# Editing a minibinder against a Chamaesiphon DUF1036 protein

Target, a DUF1036 domain-containing protein from an unclassified Chamaesiphon: MKRLLTILGIISTVGTIGWASEVRAELTLCNRFDRPVYLAFSHKKADRPQLGAIVKGWWYAKPGQCQTVYSNSLNNRENYSYYAISDDGKQKWQAENTSSEVCISDRGFDLTNAEVSGKQAQCTAPSYPVRFQSIDTKDRQNVTFDLKN

Starting binder, 73 residues: QRVTFDEVERLVEEDPERALRLLAEFARQNRDEVRSGYSAEGTAYFVMVQGQRLAERLGDEERVARALREALA

The predicted pose of the binder on its target:
């Protein structure tokens, strides 16, 4: 028995300019923890190295809620990372090593040159360094990453 | 009268009792932003961080949580 139901798929891509739901590259973080979380996201653009690490915060996600933190083309030669903290401050998602530090702030932020390297952490006040966890996109166009514990 | 980020931060050190009232009012004034997803970034986290500091300074986590819960209801 054939499973033929690709006729609709053909329509969605070919000859449907403006309709074609071209899959936009997206990076989505989903809260699978049992408390609300706050999220920060960092990336480097390969074609804009002068910007260094770019970091944004804060997204808010209730249990079960997802947030799309990046909606531009994913590139496996670029670095993507995140930091998350539960609303009571007791659960954190972050790397264990200090070479992963990125500058954040208690207020909303959108910073460039935010990466801290080695043991010489330099964040411009009121920003301060926090360890971020790298994200492996595995060369995929859409990546969903689940925060658990 | 809009409460500012700076007013809240300053009073947390200087006058925690007053700072709690100000933080609750700040949360109330920005309720939509605190509960929003992307567009609420910063405000919600700020309220959480200052609430934790106030709970420590006042020695009363439940009091702070109740005030914020009420403001965001």
């Amino acid at each position: 028995m054939k499973r033929l139901l690709t006729i609709l798929g053909i329509i969605s891509t070919v000859g449907t300019i403006g309709w074609a739901s071209e899959v936009r590259a997206e990076l989505t973080l989903c809260n699978r923890f049992d408390r609300p979380v706050y999220l920060a996201f960092s990336h480097k653009k390969a074609d804009r190295p002068q910007l260094g690490a770019i970091v944004k915060g804060w997204w808010y996600a209730k249990p079960g809620q997802c947030q799309t933190v990046y909606s531009n083309s994913l590139n496996n030669r670029e670095n993507y990372s995140y930091y998350a903290i539960s609303d009571d401050g007791k659960q954190k998602w972050q790397a264990e090593n200090t070479s992963s530090e990125v500058c954040i702030s208690d207020r909303g932020f959108d910073l460039t040159n935010a990466e801290v390297s080695g043991k010489q952490a330099q964040c411009t006040a009121p920003s301060y360094p926090v360890r971020f966890q790298s994200i492996d996109t595995k060369d995929r166009q859409n990546v969903t990453f689940d925060l658990k514990n | 009268q809009r409460v500012t980020f700076d007013e809240v931060e300053r009073l947390v050190e200087e006058d925690p009792e007053r700072a709690l009232r100000l933080l609750a009012e700040f949360a109330r004034q920005n309720r939509d932003e605190v509960r929003s997803g992307y567009s609420a970034e910063g405000t919600a986290y700020f309220v959480m961080v200052q609430g934790q500091r106030l709970a420590e300074r006042l020695g009363d986590e439940e009091r702070v949580a109740r005030a914020l819960r009420e403001a965001l209801a």

The site combines a hydrophobic patch (target Tyr38, Trp58 and Ile85) with charged loops bearing Asp87, Asp88, Asp106 and Arg107. The binder approaches with helices 1 and 3 and a loop. All structures and binding outcomes here are computed, not measured.

Each design edits the parent sequence, meaning the best binder so far, and is compared with it.

## 1. Phe5→Arg and Gln52→Arg

Phe5, in helix 1, rests against target Arg107; Gln52, in helix 3, hydrogen-bonds to the target's Asp88 backbone. Is this design predicted to grip more tightly?

Result: Seemingly not; its grip loosens, and no reliable pose emerges. Arg5 may repel target Arg107, though either edit could be responsible.

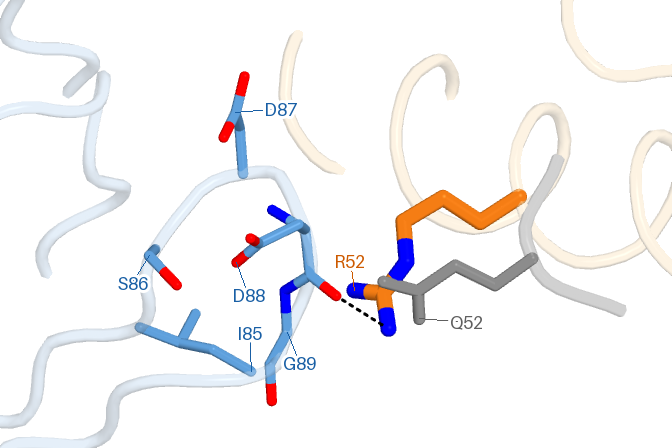
Gln52→Arg near target Asp87 and Asp88, with the old side chain gray, the new one orange and target residues blue. In every panel, a dashed line is a polar contact in that particular model; the discussion ignores those that don't recur across predictions.

## 2. Tyr45→Ile

Tyr45, in helix 3, lies against target Tyr38, Trp58, Ile85 and Asp106. How does this design fare in the prediction?

Result: Worse, with its placement uncertain. This parent may depend on the ring's broad reach.

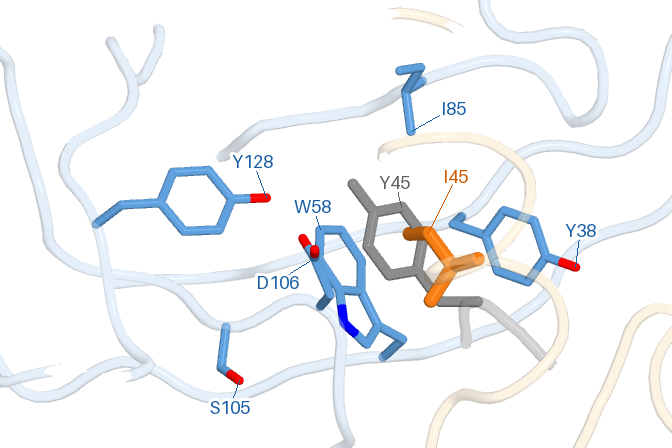
Tyr45→Ile with target Tyr38, Trp58, Ile85 and Asp106.

## 3. Gly37→Tyr and Glu41→Ile

In the binder's loop, Gly37 grazes target Trp58, Trp59, Tyr60 and Gln67, while Glu41 brushes target Gly108. Is stronger binding predicted?

Result: No, it appears weaker, without a dependable pose. Bulkier, less flexible residues may distort the loop.

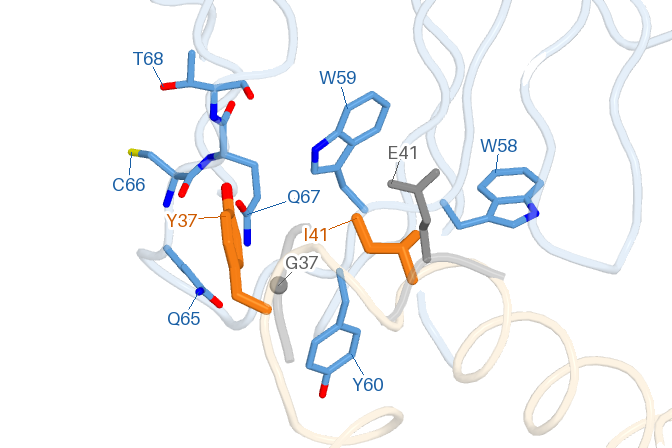
Gly37→Tyr and Glu41→Ile, overlaid on the parent's pose, near target Trp58 and Tyr60.

## 4. Asp6→Gln and Tyr45→Val

Asp6, in helix 1, forms a salt bridge with target Arg107; Tyr45 covers the hydrophobic patch. Does the modelled hold tighten?

Result: Seemingly not; it loosens, leaving the pose unresolved. Losing the charge, the ring or both could explain this.

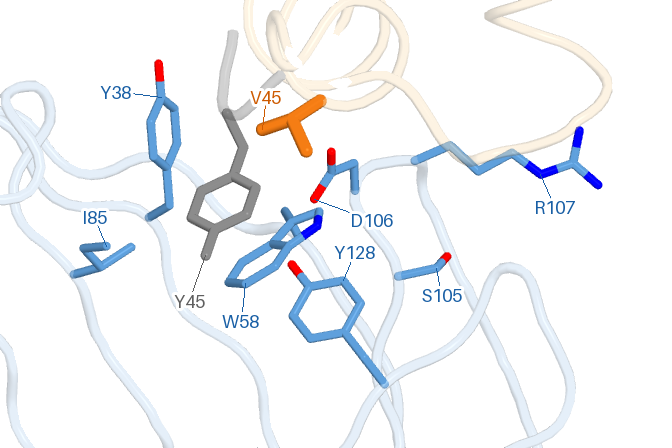
Tyr45→Val with target Tyr38, Trp58 and Ile85.

## 5. Phe46→Pro

Phe46, in helix 3, makes a backbone-to-backbone hydrogen bond with target Asp106. How is this design expected to fare?

Result: Worse, with no trustworthy pose. Proline lacks an amide hydrogen and strains helices, so it probably disrupts that pairing.

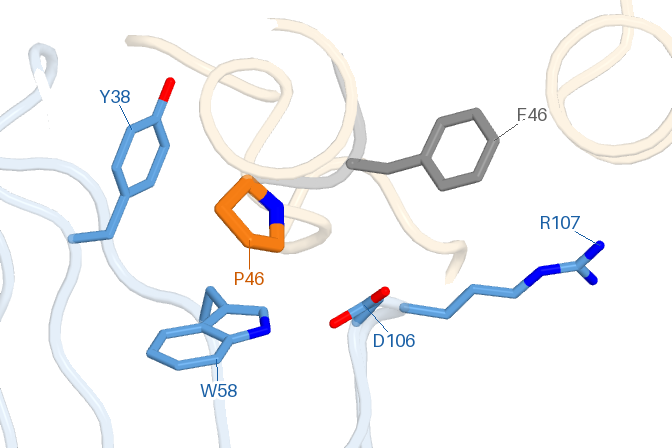
Phe46→Pro beside target Asp106 and Arg107.

## 6. Ala44→Tyr and Val49→Ala

In helix 3, Ala44 nestles against target Tyr38 and hydrogen-bonds to it through its backbone. Val49 just reaches target Asp106. Is binding predicted to strengthen?

Result: No, it appears weaker, and the docking is unclear. A ring at 44 may crowd target Tyr38, but neither edit is tested alone.

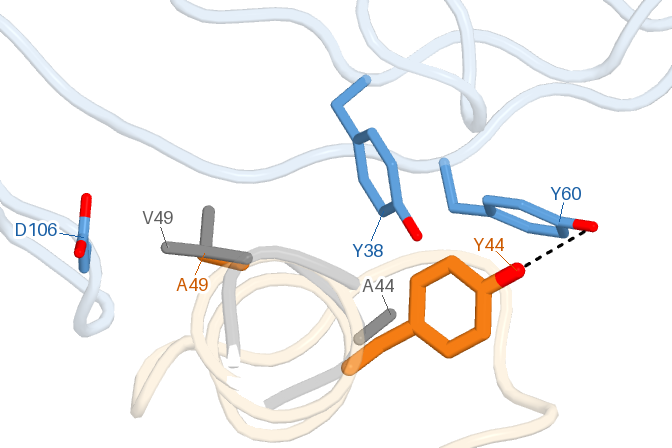
Ala44→Tyr and Val49→Ala with target Tyr38, Tyr60 and Asp106.

## 7. Glu9→Asp and Ala44→Phe

Glu9, in helix 1, pairs with target Arg107 but sits near the like-charged Asp106. Ala44 adjoins target Tyr38. Is a firmer grip expected?

Result: Seemingly not; it slackens, with no convincing pose. Crowding at 44 is again plausible, though the shorter Asp9 might also miss its partner.

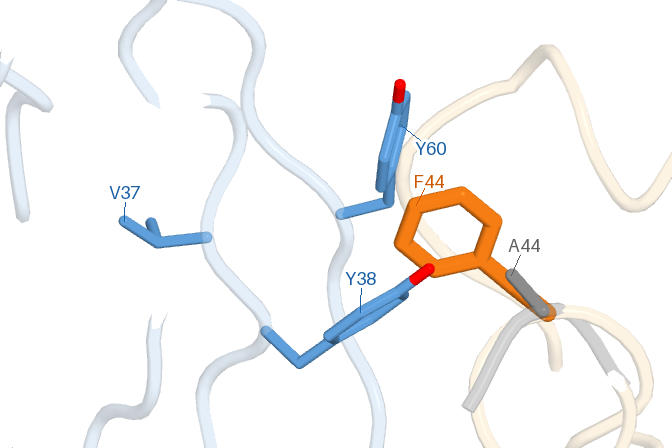
Ala44→Phe, overlaid on the parent's pose, near target Tyr38 and Tyr60.

## 8. Tyr45→Asp

Tyr45 spans the hydrophobic patch and reaches target Asp106. How does the computed design compare?

Result: It fares worse and cannot be placed reliably. A carboxylate probably suits neither the nonpolar surface nor the neighbouring acid.

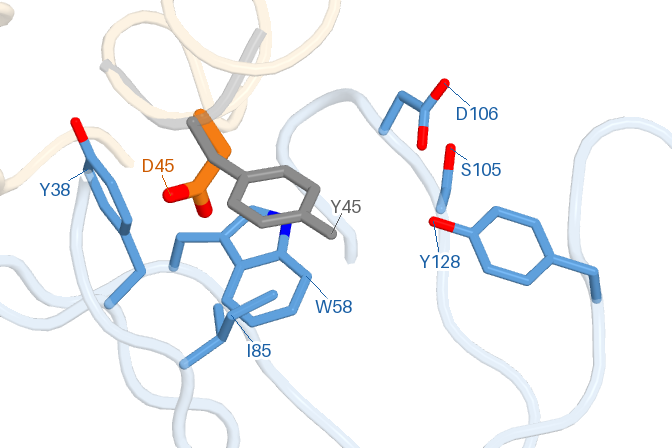
Tyr45→Asp, overlaid on the parent's pose, with target Trp58, Ile85 and Asp106.

## 9. Glu13→Arg and Val49→His

Glu13, in helix 1, has no lasting target contact; Val49 skims target Asp106. Is stronger binding predicted?

Result: Yes, it appears stronger, and both edits carry forward. His49 hydrogen-bonds to target Asp106 and leans on it and Tyr128, while Arg13 stays clear. Binder Phe46 and Gln50 gain contacts with Asp106, although binder Ala44 loses its hydrogen bond and binder Tyr38 leaves target Trp59. A donor facing the acid likely helps, but Arg13 may contribute indirectly.

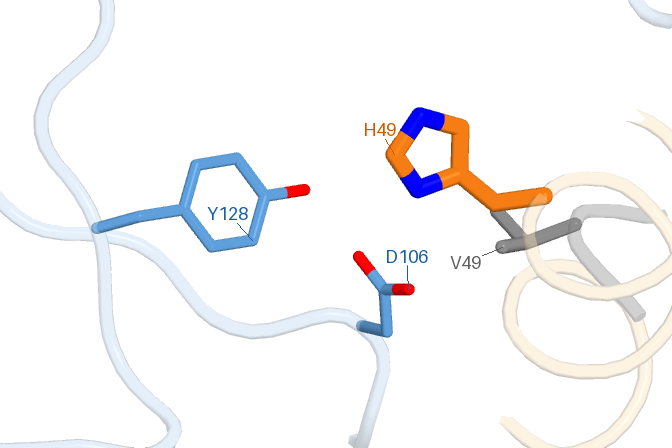
Val49→His with target Asp106 and Tyr128.

## 10. Tyr45→Ile

In the new parent sequence, Tyr45 still touches target Tyr38, Trp58, Ile85 and Asp106. Does the modelled grip tighten?

Result: Seemingly yes, by a wide margin, and Ile45 is kept. It contacts only target Tyr38 and Trp58. Binder Gly37 gains a backbone hydrogen bond to target Tyr38, and Phe46 settles against target Arg107.

The same edit loses ground in design 2, so context matters. With His49 holding target Asp106, a smaller side chain perhaps lets the binder seat better.

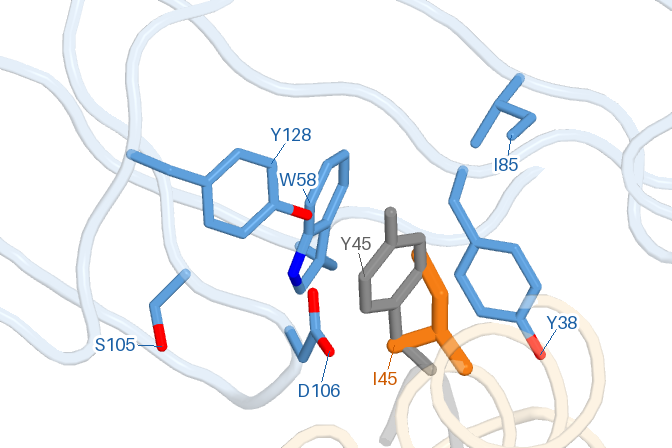
Tyr45→Ile with target Tyr38, Trp58, Ile85 and Asp106.

## 11. Phe46→Asn and Gln52→Leu

Phe46 lies against target Asp106 and Arg107; Gln52 now hydrogen-bonds to the target's Gly89 backbone. How is this design predicted to fare?

Result: Much worse, with no reliable pose. Asparagine offers less packing surface and leucine's side chain cannot hydrogen-bond; either loss could matter.

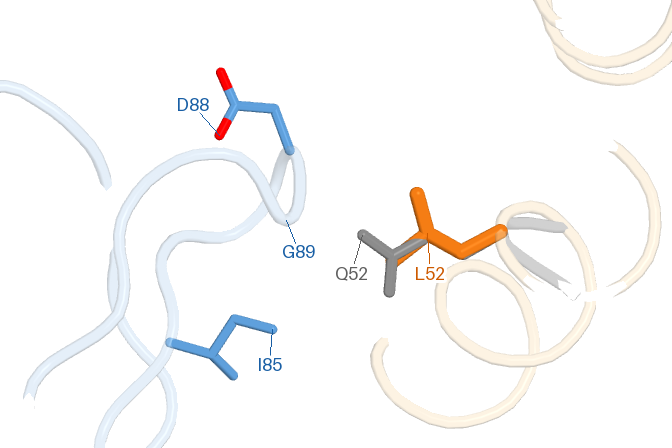
Gln52→Leu, overlaid on the parent's pose, near target Asp88 and Gly89.

## 12. Glu9→Phe and Phe46→Leu

Both residues meet target Arg107, Glu9 through a salt bridge and Phe46 through packing. Is binding expected to strengthen?

Result: No, it appears far weaker, and the pose is uncertain. Removing an acid and replacing the ring at 46 may leave that arginine poorly held.

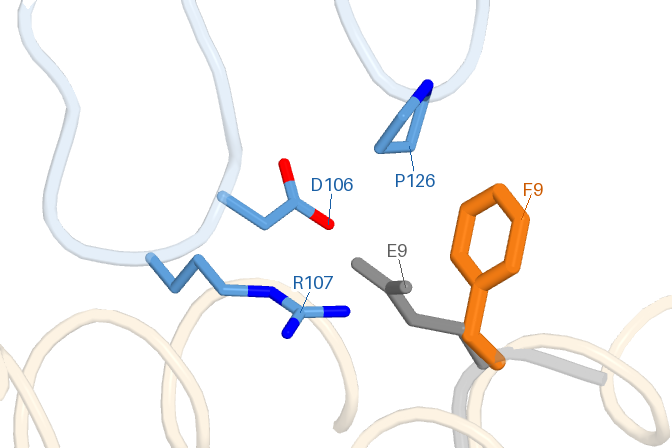
Glu9→Phe, overlaid on the parent's pose, near target Arg107 and Pro126.

## 13. Ile45→Tyr and Arg53→His

Ile45 touches target Tyr38 and Trp58; Arg53, in helix 3, forms a salt bridge with target Asp106. Is a tighter hold predicted?

Result: Seemingly not; it loosens greatly. Tyr45 regains its wider contacts, but His53 scarcely reaches Asp106 and binder Phe46 slips off target Arg107. Undoing design 10 probably costs much, and the lost salt bridge may add to it.

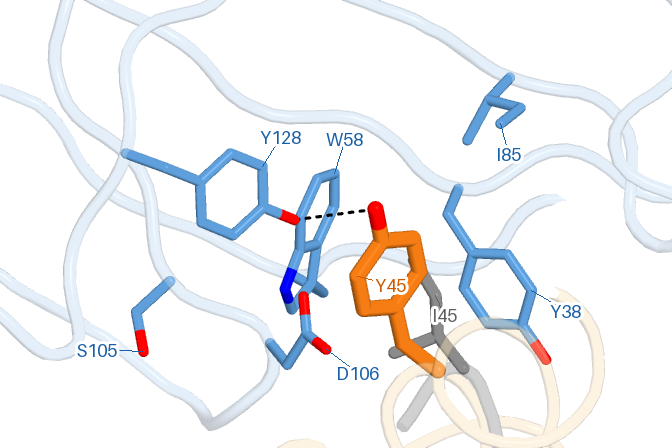
Ile45→Tyr with target Tyr38, Trp58, Ile85 and Asp106.

## 14. Gly37→Asn and His49→Arg

Gly37's backbone hydrogen-bonds to target Tyr38. His49 touches target Trp58 and Asp106, hydrogen-bonding to the latter's side chain and backbone. How does the modelled design fare?

Result: Much worse. Asn37 hydrogen-bonds to target Tyr38 and touches Tyr60. Arg49 forms a salt bridge with target Asp106 and meets Ile85, but nears the positive Lys92. These contacts do not readily explain the drop; the loop may need glycine's flexibility.

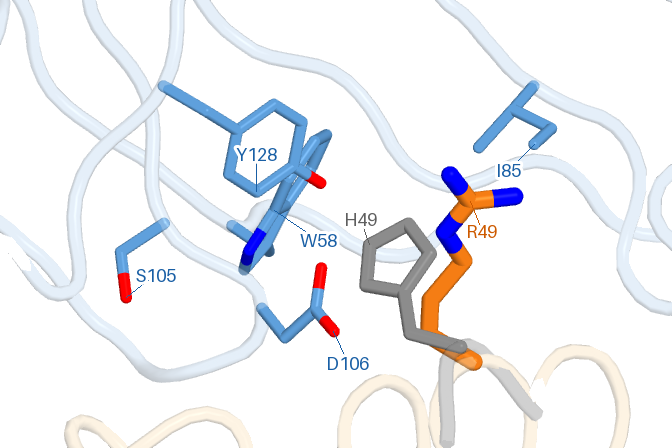
His49→Arg with target Trp58, Ile85 and Asp106.

## 15. Met48→His

Met48, in helix 3, rests on target Ile85 and Gly89. Is stronger binding predicted?

Result: No, it appears far weaker, without a credible pose. A rigid, polar ring probably fits this surface less well than flexible, nonpolar methionine.

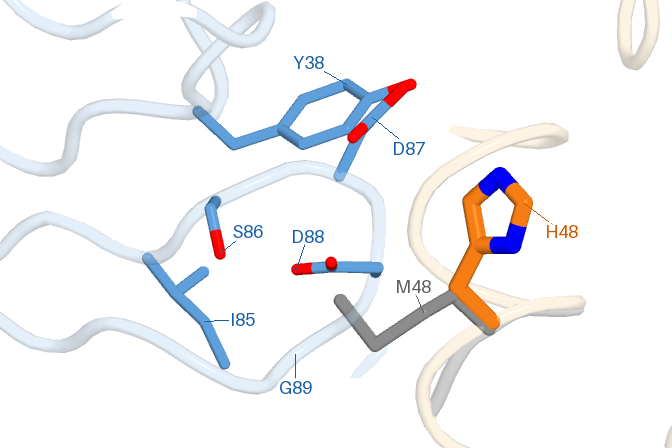
Met48→His, overlaid on the parent's pose, near target Ile85 and Gly89.

## 16. Gln50→Tyr

Gln50, in helix 3, hydrogen-bonds to target Asp106. Does the computed grip tighten?

Result: Seemingly not; it loosens sharply, and the placement is doubtful. Tyrosine can donate a hydrogen bond, but may be too bulky to make this one.

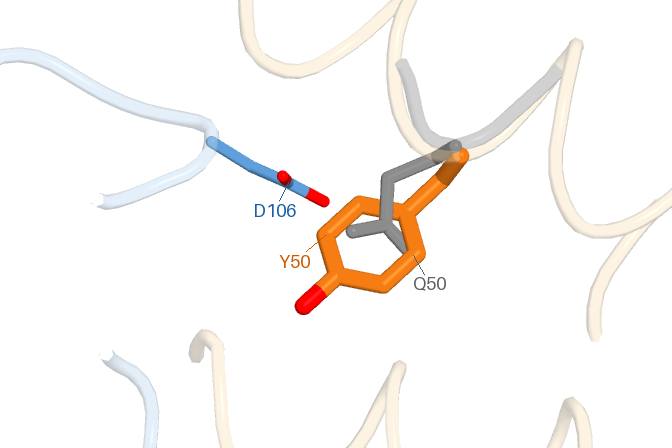
Gln50→Tyr, overlaid on the parent's pose, beside target Asp106.

## 17. Leu11→Met and His49→Arg

Leu11, in helix 1, makes no consistent target contact; His49 touches target Trp58 and hydrogen-bonds to Asp106. How is this design expected to fare?

Result: Better, and both edits are kept. Arg49 lies against target Asp106 and forms a salt bridge with it, despite nearby Lys92. Binder Met48 gains contacts with target Asp87 and Asp88, while Met11 stays off the interface.

The charge pairing plausibly helps, though Met11 could act indirectly. Since design 14 also carries Arg49, Asn37 is the likelier cause of that decline.

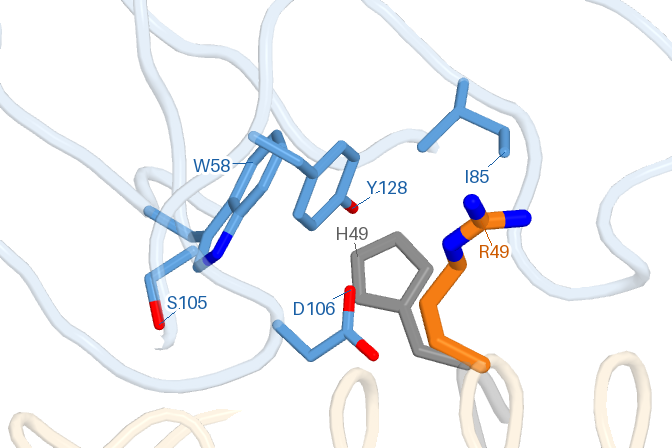
His49→Arg with target Trp58, Ile85 and Asp106.

## What this target wants

Design 17 is the best overall, with a confidently modelled interface and far stronger predicted binding than the start. Its net edits are Leu11→Met, Glu13→Arg, Tyr45→Ile and Val49→Arg.

Final binder: QRVTFDEVERMVREDPERALRLLAEFARQNRDEVRSGYSAEGTAIFVMRQGQRLAERLGDEERVARALREALA

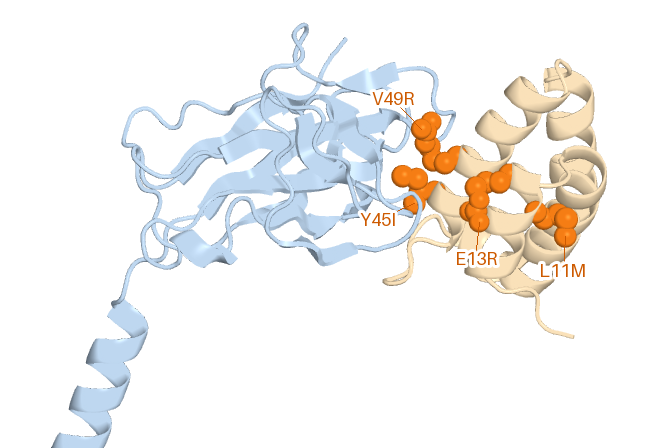
The final complex, with the target pale blue, the binder pale orange and side chains that differ from the start as orange spheres.

The predictions favor surrounding target Asp106 with cations and hydrogen-bond donors: binder Arg49, Gln50 and Arg53. Next door, they favor holding target Arg107 with acids at binder positions 6 and 9 and aromatic rings at 5 and 46, with the backbone of 46 bonded to Asp106.

On the hydrophobic patch, they favor compact Ile45 against target Tyr38 and Trp58, though only once Arg13 and a donor at 49 are present. Flexible Met48 covers target Ile85 and the adjoining loop, where Gln52 bonds to the backbone.

The predictions disfavor aspartate at binder position 45, proline at 46, histidine at 48 and tyrosine at 50. Replacing Gly37 or putting a ring at 44 also looks unfavorable, although that evidence comes only from paired edits.